A tryptophan in a loop was the most distinctive residue of the site on the target, glutaredoxin, which also presented acidic helical residues, a short strand and several basic side chains. The binder was an antibody Fv with a heavy chain (HC) and a light chain (LC). All structures and effects described here were computed, and none was measured in a binding experiment.

Target sequence: MKENISNLVKSNKTFLFMKGNKTKPMCGFSAQVVSALNAINVNFESFNILEDSEMRQQVKEYSNWPTYPQLYHNGKFIGGCDIVMEMQESGDLAETLK

Starting Fv: VH: EVQLQQSGPGLVKPSQTLSLTCAISGDSVKAPFATWNWIRQSPSRGLEWLGRTYYVGEWRNDYAVSVKSRITINPDTSKNQFSLQLNSVTPEDTAVYYCARIKKTETDDDGKKLTAVWGQGTMVTVSS VL: QAVVTQPASVSGSPGQSITISCTGTSSDVIASRPMSWYQQHPGKAPKLIIYEDSNRPSGISYRFSGSKSGNTASLTISGLQAEDEANYYCSSGRARGSFGGGTKVTVL

In silico complex, binder last:
């Protein structure tokens, strides 16, 4: 399972574990991150953790981060909603996700 | 209950380095959702955020532009504390220095919650 | 870089309502960012009283309310009491931000 998570985040330049999908976010925090990524035209892939309870638990252990969404870039954990929104407010998000 | 206890000298000579430590009880410096901040306050500039450190799988720092060339904030996980170093101080760095934990819990749309816990403050005078 | 300004002082009599304004120096500094308010009594650390424009942390009196309109955030203290005499600071941003210069509230 941890190897599978590592493969997902490393094989996709920008990857988002979220509640729902990119078209239909299922919580406000996930929706805010999707909106921020779309606003800077970042291509990203996502995984809906509501569909897989084992993945949902394992991703928390992988990142040592207990909530969703979780944004990854170049295999590194970037943050959850609050950190992503702070990067957007400071103007750093687009540069961070290059 | 989270508590922050500050320590460090209250008098620093110009051109030297100001060093302060903030010890944490009731939480971990590696705790998610938490940022570990230094803020200072002087009569001439009021409250001024200096910077923060936080852990998201790796340590990150953000520093205020005004002090970015002179500041370092370091966590110490073994002692559960974080520190401030401000190089090349002048009398304009005279202030009360506070450490603070700022924590935002990410929940559903209806459950946004922000808390702030401050240390007791340390008066630092920069004088020859 | 975002900069916010506050009046230097505001005064009121016990039982009255007062309002402290916090205005951004550029047109969307405040409108697009969450605003916080801090209360500070002499010799003490600042205390968070409003976050996300209008939310009160646990233990903060209903007498404190926050609002935002355009590029101005406001803190209103209703039913003014002697204990409310303190300095009040606005701050822009989520977990970090620029502080205003502070407003001294005097209870007459």
């Amino acid at each position: 399972m941890k190897e599978n998570i590592s493969n997902l985040v490393k094989s996709n330049k920008t990857f988002l574990f979220m509640k729902g999908n990119k078209t239909k976010p299922m919580c406000g925090f996930s929706a805010q991150v999707v909106s921020a990524l779309n606003a800077i035209n970042v291509n990203f892939e996502s995984f809906n953790i509501l569909e897989d309870s084992e993945m949902r638990q394992q991703v928390k252990e992988y990142s040592n981060w207990p909530t969703y969404p979780q944004l990854y870039h170049n295999g590194k954990f970037i943050g959850g909603c609050d950190i992503v929104m702070e990067m957007q407010e400071s103007g750093d998000l687009a540069e961070t996700l290059k | 209950e989270v508590q922050l206890q500050q320590s460090g000298p209250g008098l620093v000579k110009p051109s030297q380095t100001l060093s302060l430590t903030c010890a944490i009880s009731g939480d971990s410096v590696k705790a998610p959702f938490a940022t570990w901040n230094w803020i200072r306050q002087s009569p001439s500039r009021g409250l001024e955020w200096l910077g923060r450190t936080y852990y998201v799988g790796e340590w990150r720092n953000d520093y205020a532009v005004s002090v970015k060339s002179r500041i370092t904030i370091n966590p110490d996980t073994s002692k559960n504390q974080f520190s401030l170093q401000l190089n090349s101080v002048t009398p304009e760095d005279t202030a009360v220095y506070y450490c603070a934990r700022i924590k935002k819990t990410e929940t559903d749309d209806d459950g946004k919650k922000l808390t702030a816990v401050w240390g007791q403050g340390t008066m630092v005078t920069v004088s020859s | 870089q975002a900069v916010v300004t506050q009046p230097a002082s505001v005064s009121g009599s016990p039982g009255q309502s007062i309002t402290i304004s916090c205005t951004g120096t550029s047109s969307d500094v405040i409108a697009s960012r969450p605003m916080s308010w801090y209360q500070q009594h002499p010799g003490k650390a600042p205390k968070l009283i409003i976050y996300e424009d209008s939310n009160r942390p646990s233990g903060i009196s209903y007498r404190f309310s926050g609002s935002k309109s355009g590029n101005t955030a406001s803190l209103t203290i209703s039913g003014l009491q002697a204990e409310d005499e303190a300095n009040y600071y606005c701050s822009s941003g989520r977990a970090r931000g620029s502080f205003g210069g502070g407003t001294k509230v005097t209870v007459l």

Numbering is sequential along each chain rather than by an antibody scheme. Binder residues carry HC or LC, and unprefixed residues belong to the target. Each variant was made from, and compared with, the best design so far, termed the parent.

In the starting model, HC P32 and HC F33 lay against W65 and P66, while HC R60 hydrogen-bonded to the backbone of strand residues F77 and I78. HC K104, HC R52 and LC R94 formed salt bridges with D82, E86 and E89, respectively. CDR-H3 also reached F29 and K19.

## Variant 1: HC E58D

HC E58D left predicted affinity essentially unchanged. The CDR-H2 glutamate had only grazed K76, whereas the shorter aspartate formed a salt bridge with it. That ion pair brought no evident gain, and the parent was retained.

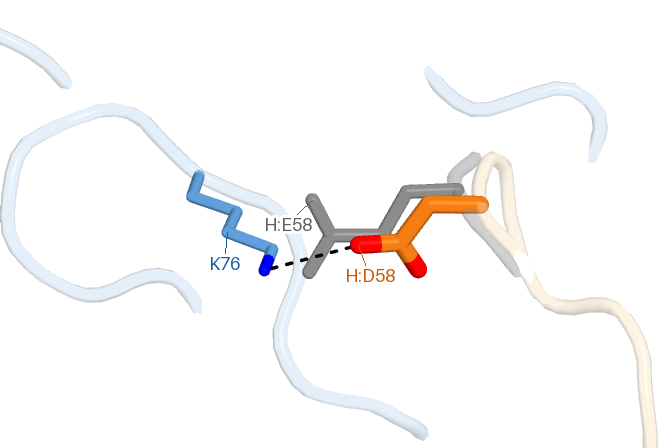
HC E58D beside K76, with the old side chain in gray, the new one in orange and the target in blue. In every panel, a dashed line is a polar contact in that particular model; a bond that most other predictions lack is treated as absent in the text.

## Variant 2: HC K104R

HC K104R gave a better predicted binder and became the parent. The CDR-H3 lysine had packed against D82 and paired with its charge. Arginine kept only the packing in this model, and HC Y54 lost contact with I83. Its broad, positive guanidinium group may suit this acidic surface, but the contacts did not explain the gain.

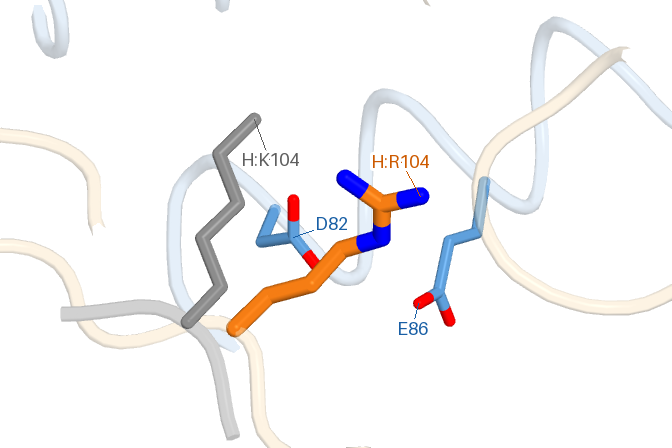
HC K104R with target residues D82 and E86.

## Variant 3: HC E106S

HC E106S was predicted to be tolerated, with no net gain, and was not kept. Serine gave up the CDR-H3 glutamate's packing against F29, C81 and D82 and its hydrogen bonds to the backbone of the latter two. However, it also removed a negative charge next to D82, while HC D109 picked up K19 and R56 as HC D108 released K19. These effects may have cancelled.

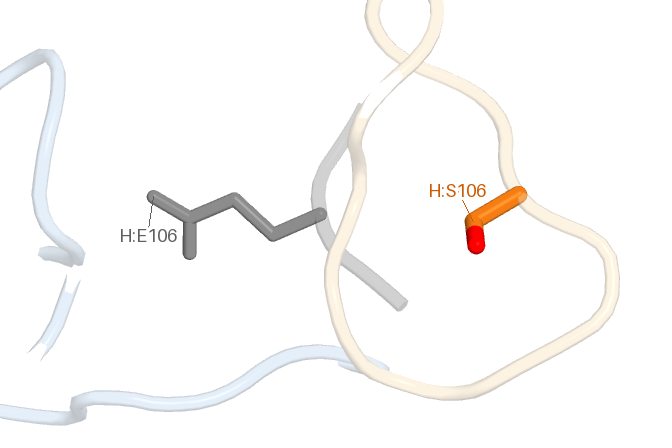
HC E106S, with the old binder laid onto the new pose and no target residue near enough to draw.

## Variant 4: HC T107I/LC R96Y

Predicted affinity was much lower for HC T107I/LC R96Y, which was discarded. The CDR-H3 threonine had brushed F29, and the CDR-L3 arginine had formed a salt bridge with D92. Neither replacement held a steady contact, and HC E106 lost F29 and C81. The missing ion pair was a plausible cause, although the substitutions were not tested separately.

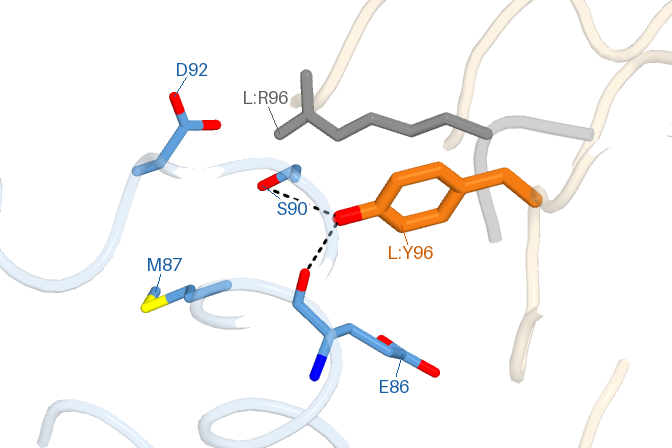
LC R96Y with E86, M87, S90 and D92.

## Variant 5: HC D110E/LC R94F

HC D110E/LC R94F was a poorer predicted binder and was set aside. In CDR-H3, glutamate preserved packing against C27 but lost a hydrogen bond to the G28 backbone. In CDR-L3, phenylalanine packed against D82 and M85 but could not reproduce the arginine's salt bridges with D82 and E89. The pose also shifted, further obscuring each substitution's share.

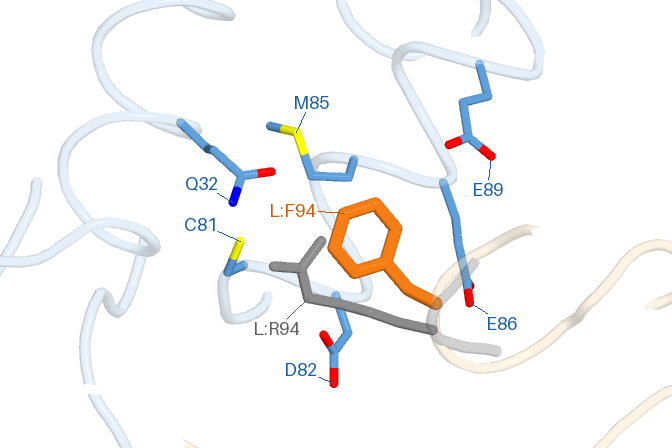
LC R94F near D82, M85, E86 and E89, with the old binder laid onto the new pose.

## Variant 6: HC T35S

HC T35S was expected to enhance affinity and was carried forward. Neither side chain at this CDR-H1 position made steady contact with the target. Elsewhere, HC Y54 regained I83 and HC E58 packed against K76, while HC E106 lost its hydrogen bond to C81. Removing a methyl group may have let neighboring loops settle differently.

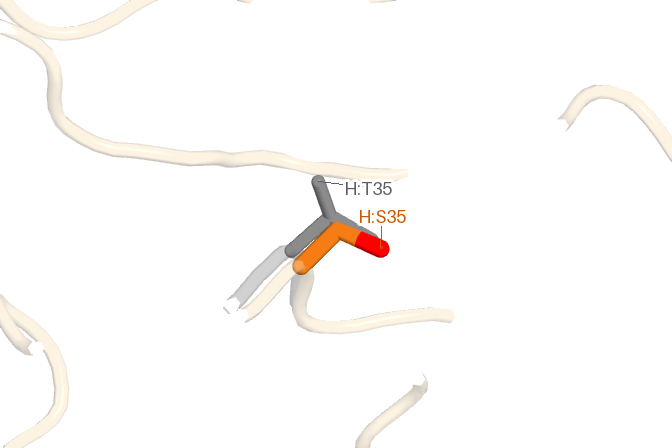
HC T35S, with no target residue close enough to show.

## Variant 7: HC V29I/L114I

Predicted affinity was higher with HC V29I/L114I, which became the parent. These CDR-H1 and CDR-H3 positions lacked steady target contacts both before and after. LC R94 gained packing against D82, and HC P32 lost P66. Altered support of the loops was a possible explanation, but neither substitution could be credited alone.

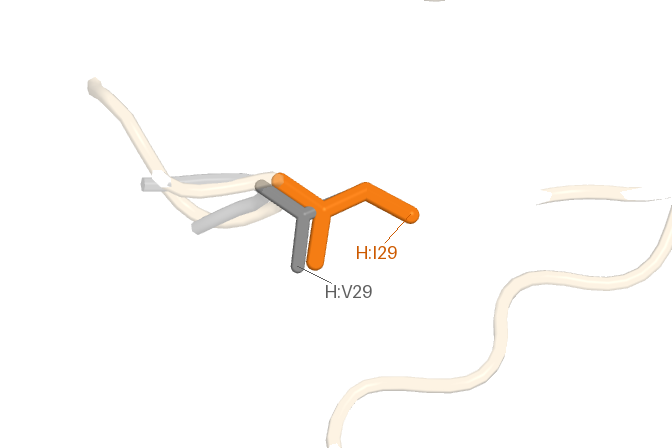
HC V29I, with no target residue within drawing range.

## Variant 8: HC Y54F/LC R33N

HC Y54F/LC R33N was predicted to be damaging and was not adopted. The CDR-H2 tyrosine had packed against I83, which phenylalanine scarcely reached. The CDR-L1 arginine had lain against E89 and hydrogen-bonded to its backbone, whereas the shorter, neutral asparagine made only marginal contact. Either loss could have mattered.

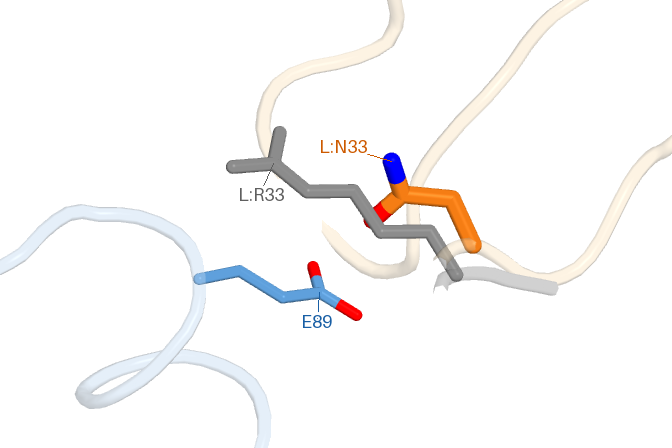
LC R33N next to E89.

## Variant 9: HC D108Y

HC D108Y was expected to reduce affinity, so the parent stood. The CDR-H3 aspartate had formed salt bridges with R56 and K60 and a backbone hydrogen bond with K19. Tyrosine made no steady contact, and new hydrogen bonds from HC E106 did not compensate. This basic patch appeared to prefer a compact acid to a bulky, neutral ring.

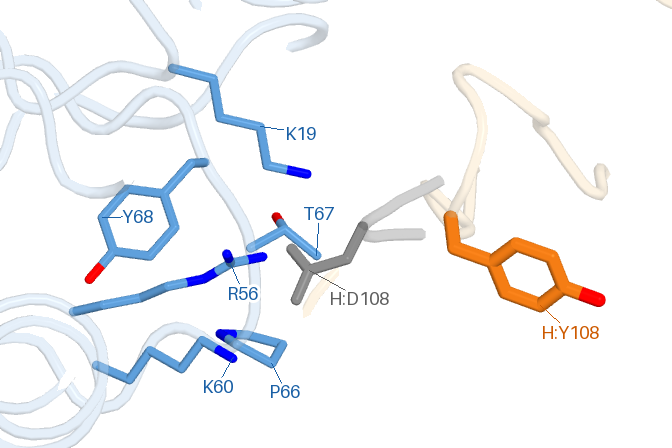
HC D108Y with nearby residues including K19, R56 and K60.

## Variant 10: HC E58Q/R104N

HC E58Q/R104N had lower predicted affinity and was dropped. In this parent's model, HC E58 formed a salt bridge with K76, and HC R104 formed one with D82. Glutamine only skimmed K76 and F77, while asparagine kept the packing against D82 and hydrogen-bonded to it. Neutral amides seemed an inadequate replacement for at least one of the two charges.

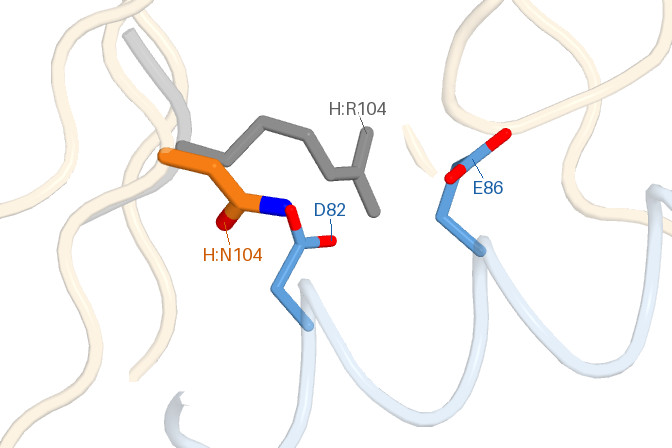
HC R104N with D82 and E86.

## Variant 11: HC P32L

HC P32L was predicted to be advantageous and became the parent. The CDR-H1 proline had packed against W65 alone, whereas leucine reached both W65 and P66. The longer aliphatic side chain probably covered this nonpolar loop more fully. Other contacts also changed: HC E106 traded packing on C81 and D82 for T67, HC D110 paired with K19, and HC V56 lost F77.

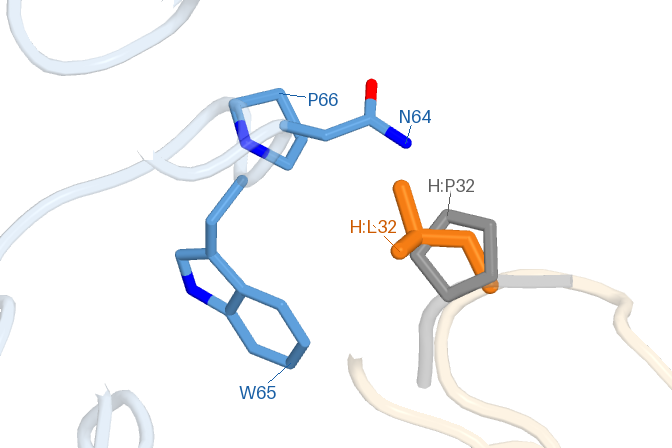
HC P32L beside N64, W65 and P66.

## Variant 12: HC unchanged, LC A95S

LC A95S made no appreciable difference to predicted affinity and was not retained. Alanine and serine both packed against E86 from CDR-L3, and the added hydroxyl found no hydrogen-bond partner on the target.

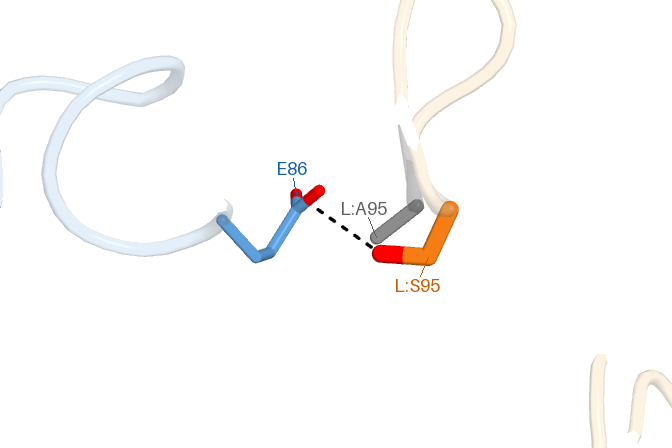
LC A95S next to E86.

## Variant 13: HC G111P/LC G93D

HC G111P/LC G93D was a far poorer predicted binder and was discarded. The two CDR3 glycines had lightly touched F29 and E89, respectively, and neither replacement made steady contact. HC E106 also lost its packing on F29 and its hydrogen bond to T67. Proline may have constrained CDR-H3, or aspartate may have been repelled by the acidic helix.

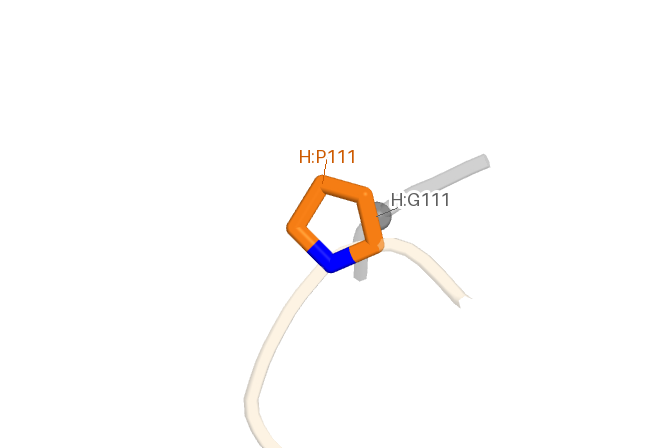
HC G111P, with no target residue near enough to appear.

## Variant 14: HC R60T/LC R94T

HC R60T/LC R94T was predicted to be severely damaging and was not pursued. HC R60 had bound the backbone of F77 and I78 from CDR-H2. LC R94 had lain across M85 and E86, hydrogen-bonded to Q32 and paired with D82 and E89. Short, neutral threonines were unlikely to supply that reach or charge, but the variant could not be placed reliably on the target, so its contacts were unknown.

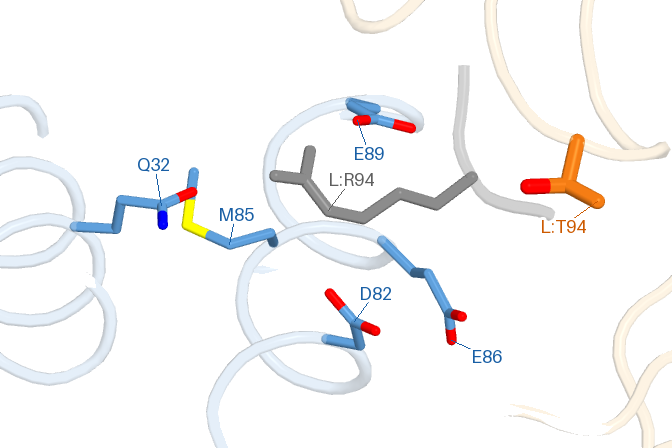
LC R94T near Q32, D82, M85, E86 and E89, with the variant laid onto the earlier design's pose.

## Variant 15: HC F33D

HC F33D was expected to reduce affinity sharply, and the parent was kept. The CDR-H1 phenylalanine had packed against W65 and P66, whereas aspartate held no steady contact. HC Y54 also lost I83. A small, charged side chain was presumably ill suited to covering these nonpolar rings.

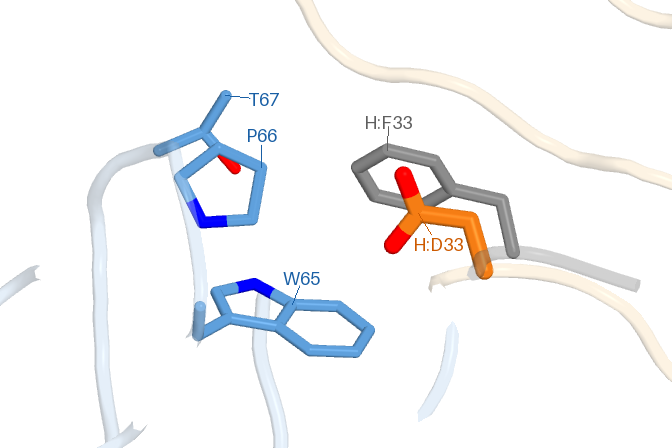
HC F33D with W65, P66 and T67.

## Variant 16: HC Y54H/D110L

Predicted affinity was lower for HC Y54H/D110L, which was not adopted. Histidine lost the tyrosine's packing against I83 and only grazed E86. Leucine lost the aspartate's salt bridge with K19 and its contact with C27. HC V56 and HC D109 took over I83 and K19, respectively, apparently without making up the deficit.

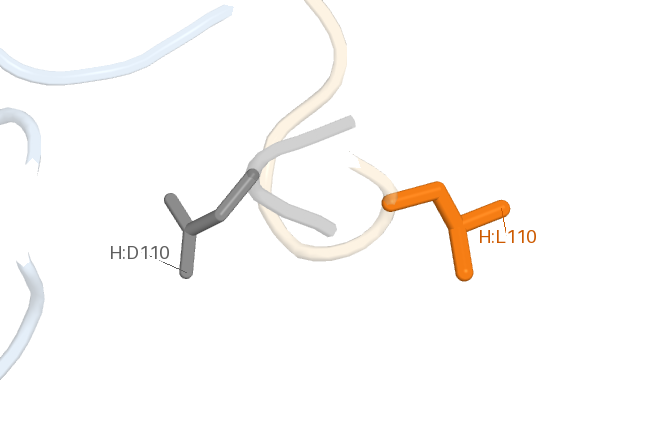
HC D110L, with the old binder laid onto the new pose and no target residue close enough to draw.

## Final design and target preferences

Variant 11 was the best design overall, carrying HC V29I/P32L/T35S/K104R/L114I on an unchanged LC. Its predicted affinity was much higher than that of the starting Fv, and its interface was modelled with confidence.

Final Fv: VH: EVQLQQSGPGLVKPSQTLSLTCAISGDSIKALFASWNWIRQSPSRGLEWLGRTYYVGEWRNDYAVSVKSRITINPDTSKNQFSLQLNSVTPEDTAVYYCARIKRTETDDDGKKITAVWGQGTMVTVSS VL: QAVVTQPASVSGSPGQSITISCTGTSSDVIASRPMSWYQQHPGKAPKLIIYEDSNRPSGISYRFSGSKSGNTASLTISGLQAEDEANYYCSSGRARGSFGGGTKVTVL

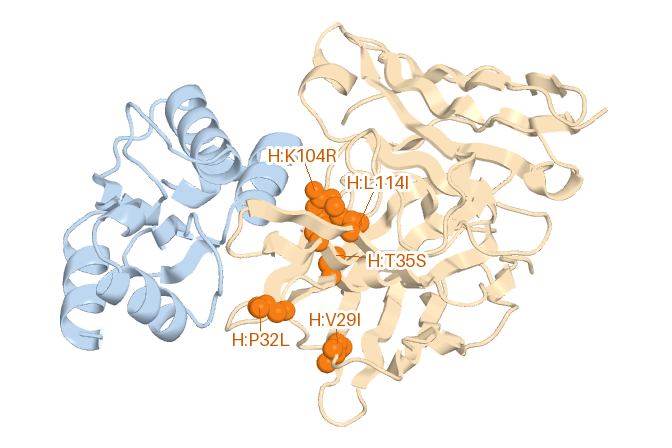
The final complex, with the target in pale blue, the binder in pale orange and side chains that differ from the start as orange spheres.

Single substitutions gave the clearest guidance. The predictions favored hydrophobic cover over W65 and P66, from leucine at HC 32 and phenylalanine at HC 33. They also favored arginine at HC 104 facing D82, and aspartate at HC 108 facing R56 and K60. Conservative changes outside the contact surface, such as serine at HC 35, could help, whereas HC 58, HC 106 and LC 95 accepted the single replacements tried.

Paired substitutions suggested, less directly, keeping arginine at LC 33, LC 94 and LC 96 along the acidic stretch from D82 to D92, and at HC 60 against the strand. They likewise supported tyrosine at HC 54 on I83 and aspartate at HC 110 near K19. The predictions argued against placing an acid on the W65 loop, neutralizing the main salt bridges, or replacing both CDR3 glycines at HC 111 and LC 93 with proline and aspartate.